# Editing a helical minibinder against an IPExxxVDY family protein

The surface covered by the binder combined a helical face, bearing a tyrosine and a tryptophan, with neighbouring loops and a strand. It belonged to an IPExxxVDY family protein from Cytophagales, possibly represented here by a single domain. All structures, and all gains and losses in binding, were computed rather than measured.

Target sequence: MKKSKLVIDYEYDFDLLGLTTAAKGYKLAWDMNQALHIQLVKQPDLVVGFKNNDERSFSFYAFETQINRLKLFKNRPAEGDTGKYFLIPEFPHFDFIILAAMKDQYAHPQLLELIKSISSVQFAAFIPMEGLKSKSNFIF

Starting binder sequence: SEEEEDAELAEGMKKQIVESKEKLAKFLKENPEPFSSKELKEEYERLAKEFKNSIKQYVTFPEEVKAQ

In silico complex, binder last:
């Protein structure tokens, strides 16, 4: 049963990237700030509900202007529960997730290339939104 | 080392605080009536936000690293 196509078109006006790194979140956020000329600032954790009324917290940084939105999330929960609960469970190997709704100068190919240029980033790729069940975690 | 990298990062954050403060101070010296036009008010607000965020960035940086 498909029933949420209109909601998807409106609420998901952003891209998701995944990356791997040995760096801690605060260091990666700083490196991104320098590379992209932005000011990611740490936010209160994002709480995500899972089965059996389990909740897990995910740390993230955010930068927003009237035309640009960028967020950096840790893919693993702050509570230390490993191997089960991820922000994007479909891609458990990513250490961090980037949400990007950027205008003009940071179109898809340019943003990914800038992220890949950061020395602490080992691997980075766009995450396809089509069929991604966890994408609703980013509507908050 | 991780300790050296964290110390350099903390120093970079401190430099951003000083730089953003100096930009705002220079703007106000050059524009003593910043609310006299929409363009000046918007630039003031942009610079003030930049300074505020540089402080927030440093304040949220791990406390054990800042003590280095």

On the target, Y26, K27, W30, N33 and Q34 were helical, Y61 lay in a strand, and K24 and Q39 through K42 lay in loops. The 68-residue starting binder, which could not be placed confidently on the target, served as the initial working design against which candidates were compared.

## S54G

Predicted binding was weaker with S54G, in binder helix 2, and serine was retained. Neither version had a reliable pose, so contacts offered no explanation, although glycine generally destabilizes helices.

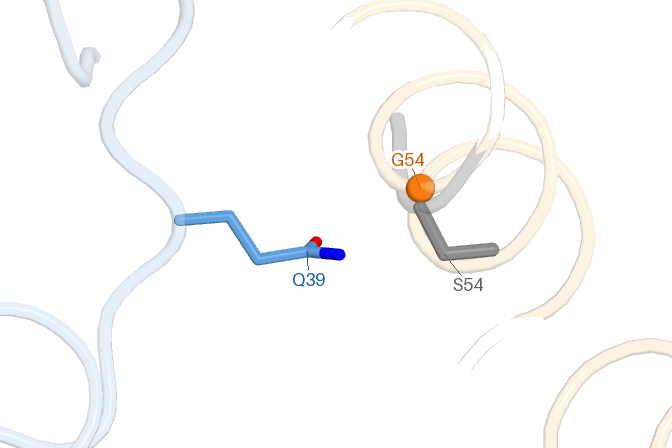
S54G near target Q39, with the old side chain gray, the new one orange and target residues blue, as in all close-ups. The close-ups each come from a single predicted structure, whose polar contacts are dashed; the discussion ignores those that don't recur across predictions.

## Q57I

Q57I, also in helix 2, was predicted to be beneficial and entered the working design. The complex now had a credible pose, with the isoleucine resting against target W30, Q39 and V41. Replacing a polar amide with a branched hydrocarbon probably suited the nonpolar surface between the tryptophan and the valine.

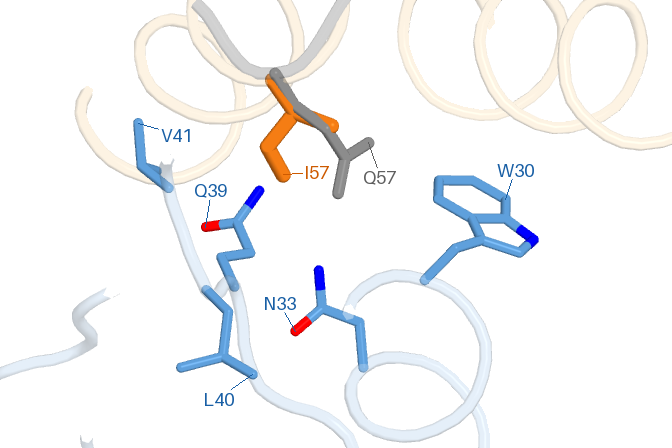
Q57I with target W30, Q39 and V41.

## N53Y

Predicted affinity decreased sharply with N53Y, which was discarded. The helix 2 asparagine had lain against target Q39, whereas the tyrosine variant could not be placed with confidence. The ring may have been too bulky beside this loop.

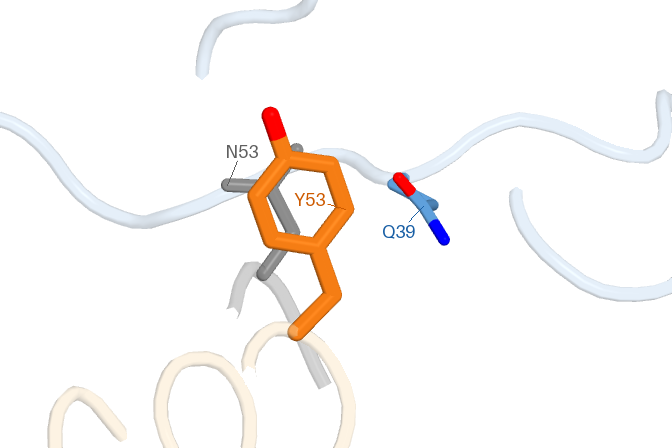
N53Y beside target Q39.

## L9F + M13V + I57V + T60N

This candidate greatly underperformed in silico and was rejected. In helix 1, binder L9 had contacted target Y26, K27 and W30, and M13 had met W30. In helix 2, I57 had touched W30, Q39 and V41, and T60 had met K42. Reshaping much of the packing around the tryptophan plausibly explained why no dependable pose remained, but no single edit could be blamed.

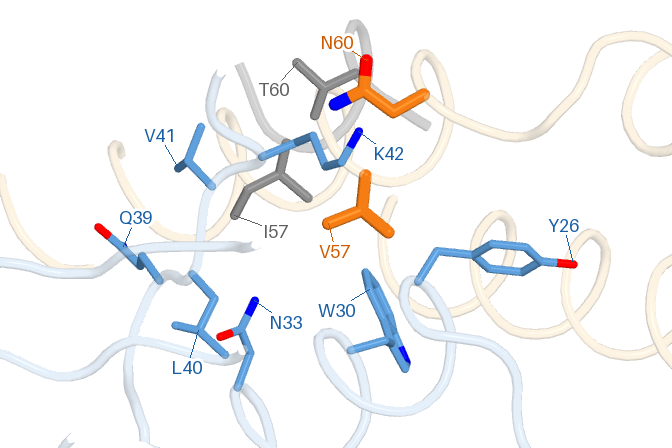
I57V and T60N with target W30, Q39, V41 and K42.

## E2D + L9F + K49Y + S54G

Together these edits were expected to reduce affinity severely, and none was kept. Binder E2 had formed a salt bridge with target K24, and K49 a hydrogen bond to the backbone of target E64. L9 had lain on the target helix, while S54 had grazed Q39. The pose became uncertain, leaving the effects of the shorter acid, the new rings and the glycine unresolved.

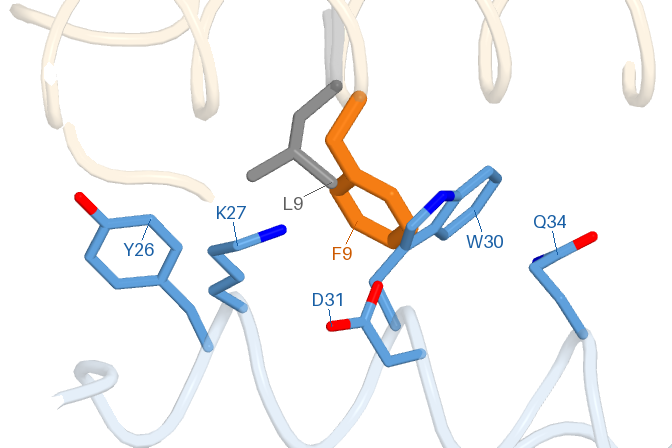
L9F, overlaid on the working design's pose, with target Y26, K27 and W30.

## F61D

F61D was predicted to be strongly deleterious, so phenylalanine stayed. Its ring, in helix 2, had rested against target Y26, and without it no convincing complex emerged. A small, charged aspartate was presumably a poor substitute for an aromatic partner.

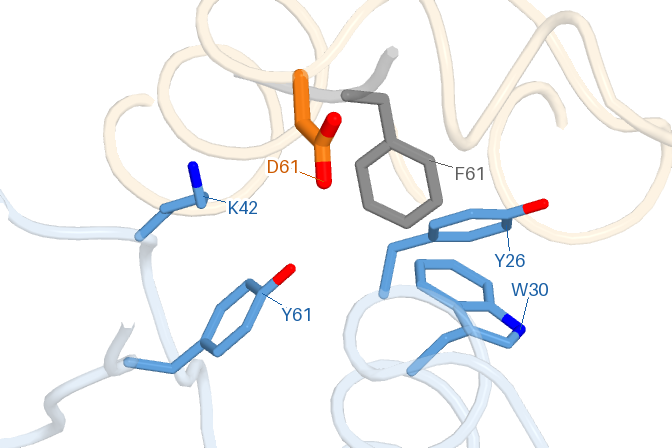
F61D, overlaid on the working design's pose, with target Y26 and W30.

## S54T

Predicted binding was much weaker with S54T, which was dropped. The serine had only brushed target Q39, so its contacts did not explain the loss of a reliable pose. Threonine, like glycine, favors helices less than serine does, which may have contributed.

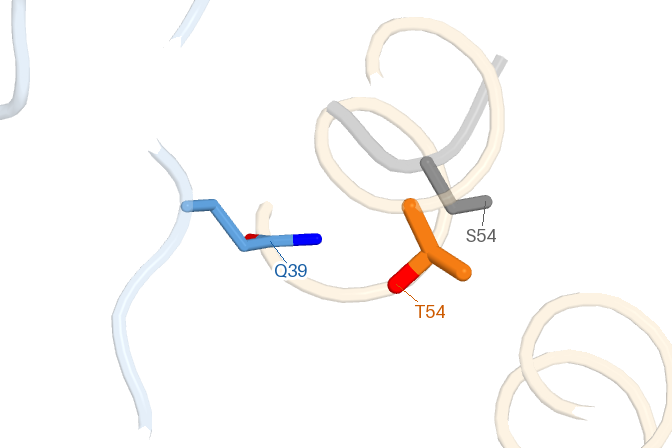
S54T, overlaid on the working design's pose, near target Q39.

## D6Y + L9W + Q16M + T60Q

Predicted affinity fell steeply for this combination, and the working design stood. Binder D6 had hydrogen-bonded to target Y26, L9 and Q16 had both met W30, and T60 had touched K42. No trustworthy pose remained. Large rings at positions 6 and 9 may have crowded the target helix, though neither edit was isolated.

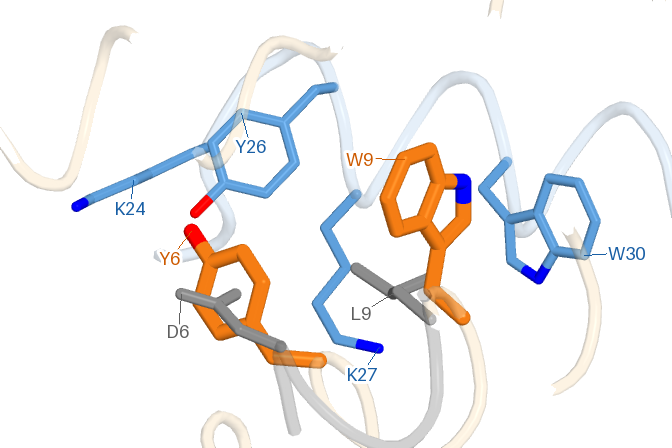
L9W and D6Y, overlaid on the working design's pose, with target Y26, K27 and W30.

## M13K

M13K markedly underperformed in silico and was set aside. The helix 1 methionine had packed against target W30, whereas the lysine variant lacked a well-defined placement. Burying a charge in place of a nonpolar side chain was probably costly.

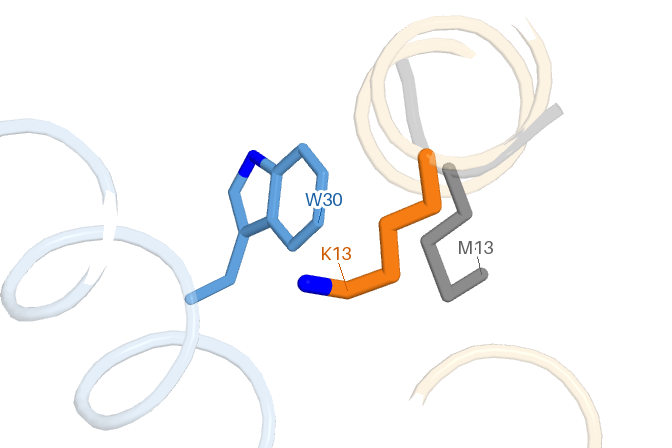
M13K, overlaid on the working design's pose, beside target W30.

## V65Y

A large decrease in affinity was predicted for V65Y, which was not adopted. The valine, late in helix 2, had nestled against target Y26. With tyrosine the pose was no longer credible, suggesting limited room there.

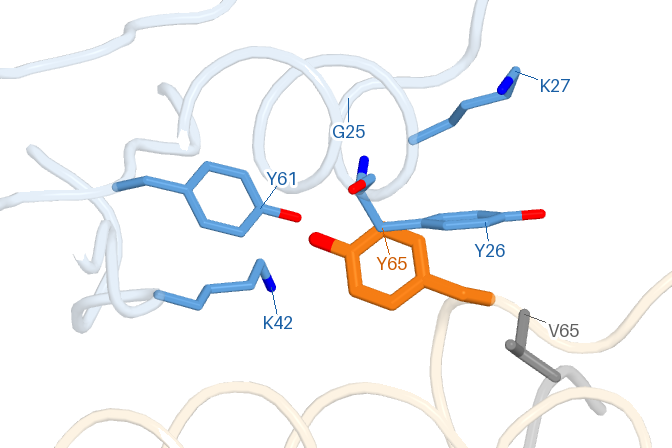
V65Y, overlaid on the working design's pose, with target Y26, K42 and Y61.

## T60S

Predicted binding was stronger with T60S, which joined the working design. Both threonine and serine lay against target K42, so the contacts did not account for the gain. Removing the branching methyl group may have eased the local fit or favored helix 2.

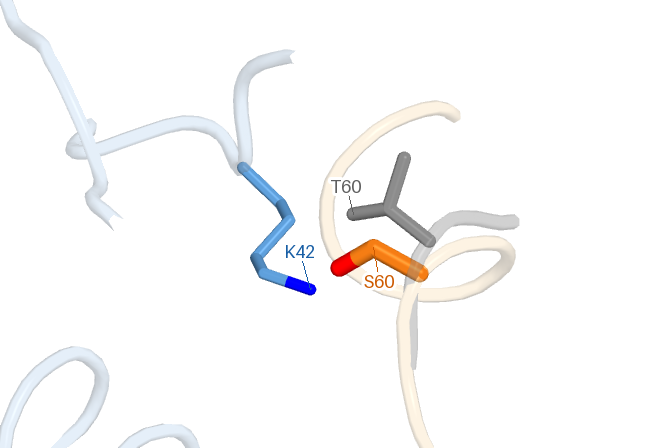
T60S beside target K42.

## L9R

L9R was expected to reduce affinity greatly, and leucine was retained. It had sat against target Y26 and W30, but the arginine variant could not be positioned reliably. A long cationic side chain probably suited this aromatic patch poorly, particularly with target K27 nearby.

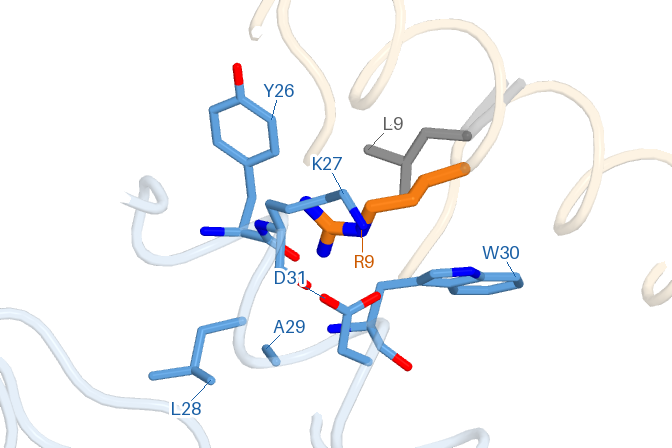
L9R, overlaid on the working design's pose, with target Y26, K27 and W30.

## E2Y

E2Y was predicted to be roughly neutral and was not carried forward. The glutamate's salt bridge to target K24 disappeared, and the tyrosine found no lasting partner. This ion pair at the start of helix 1 therefore appeared to contribute little.

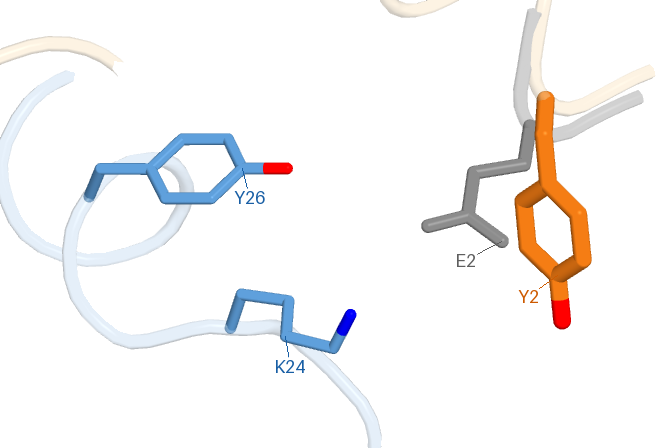
E2Y with target K24 and Y26.

## I57V

Predicted affinity decreased with I57V, so isoleucine remained. Valine still touched target W30 and Q39. Elsewhere, binder D6 gained packing and a hydrogen bond with target Y26, while binder N53 gained a hydrogen bond to Q39 but lost contact with V41. The shorter side chain may have filled the space less completely, a cost the new contacts apparently did not offset.

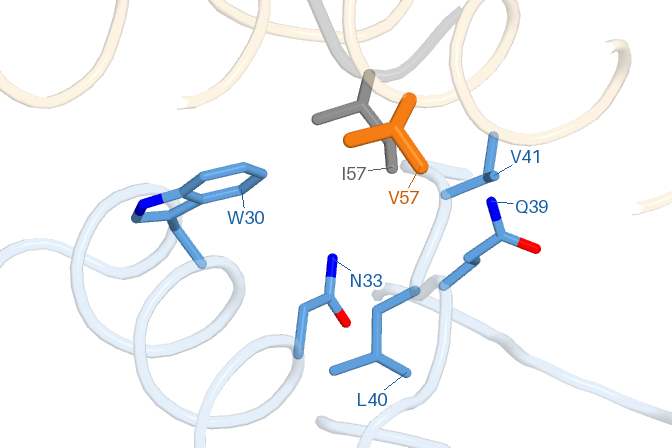
I57V with target W30, Q39 and V41.

## E5S + L9F + E50Q + F61V

This candidate was predicted to be highly deleterious and was rejected. Binder position 5 still skimmed target K27, and position 50 kept its backbone hydrogen bond with Q39. F9 met K27 and W30, whereas leucine had met Y26 and W30, and V61 retained contact with Y26 using a smaller side chain. Poorer packing around target Y26 was a plausible but unproven cause.

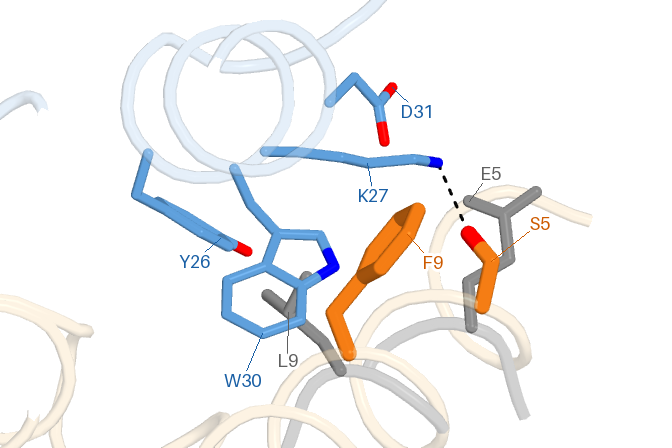
L9F and E5S with target Y26, K27 and W30.

## E50Q

On its own, E50Q outperformed the working design in silico and was adopted, so it was unlikely to have caused the preceding loss. The backbone hydrogen bond between this helix 2 position and target Q39 persisted. Removing the negative charge may have helped, but the contacts revealed no reason.

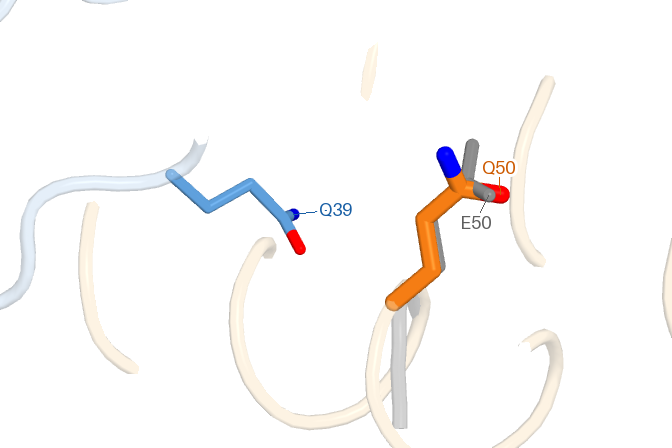
E50Q beside target Q39.

## E8R + S20T + K49L + P62K

Predicted affinity increased greatly, and all four edits were carried forward. Binder positions 8 and 20, in helix 1, had no persistent target contact before or after. K49L exchanged a hydrogen bond to the target E64 backbone for a glancing contact with Q39, and P62K gave up contact with target Y26.

Elsewhere, binder D6 gained packing against Y26, the binder's own E64 settled against Y26 and K42, and binder F61 lost contact with W30. Removing a proline may have let helix 2 sit better, although the gain could not be assigned to one edit.

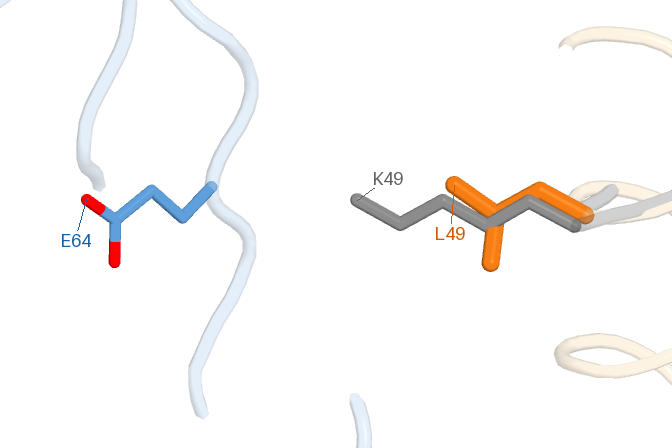
K49L with target E64.

## D6E + L49K + N53V + E64K

Far weaker binding was predicted for these edits, and none was accepted. Binder D6 had hydrogen-bonded to target Y26, L49 had grazed Q39, and N53 had lain against Q39 and V41. Binder E64 had contacted target Y26, K42 and Y61, with a hydrogen bond to Y61. The variant had no reliable pose, perhaps because of charge reversal beside target K42, though that edit was not tested alone.

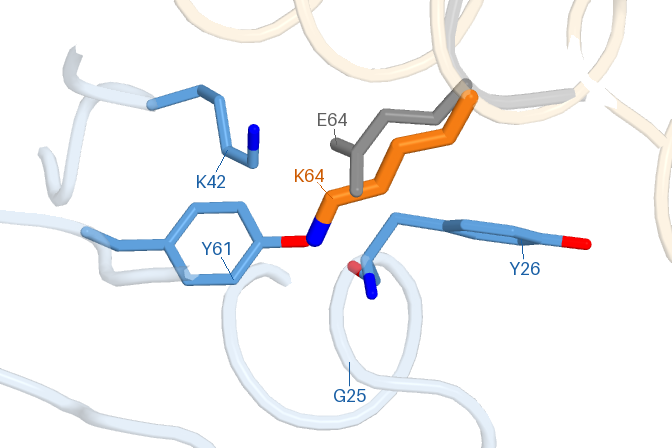
E64K, overlaid on the working design's pose, with target Y26, K42 and Y61.

## The resulting design

The best design carried E8R + S20T + K49L + E50Q + Q57I + T60S + P62K. It had a confidently modelled interface and much stronger predicted binding than the starting binder.

Final binder sequence: SEEEEDARLAEGMKKQIVETKEKLAKFLKENPEPFSSKELKEEYERLALQFKNSIKIYVSFKEEVKAQ

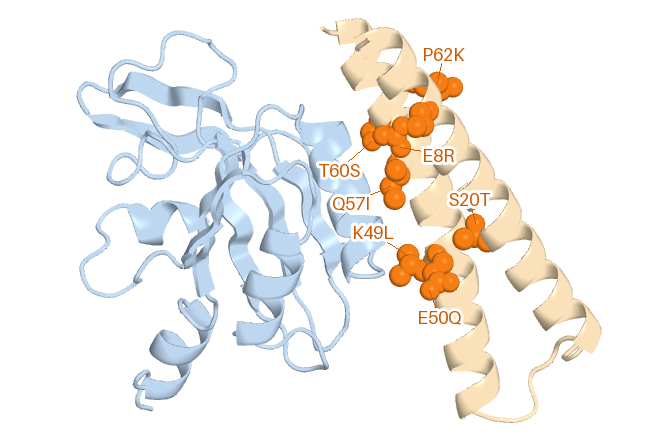
The final complex, with the target pale blue, the binder pale orange and side chains that differ from the start as orange spheres.

## What the target wanted from a binder

The predictions favored well-fitted nonpolar side chains around target Y26 and W30. Binder L9 bridged these rings, M13 and I57 packed against W30, and F61 and V65 met Y26. At position 57, which also reached the target's Q39–V41 loop, isoleucine was preferred to glutamine or valine.

Around this core, the models favored modest polar residues: Q50 and N53 beside target Q39, serine at 54, and S60 against K42. Binder D6 and E64 hydrogen-bonded to target Y26 and Y61, respectively, although neither was edited alone. Leucine at 49 and lysine at 62 were supported only as part of a group, and the salt bridge from binder E2 appeared dispensable.

The predictions argued against arginine at 9, lysine at 13 and aspartate at 61, each of which put charge into a nonpolar contact. They also disfavored tyrosine at 53 or 65, and glycine or threonine at 54.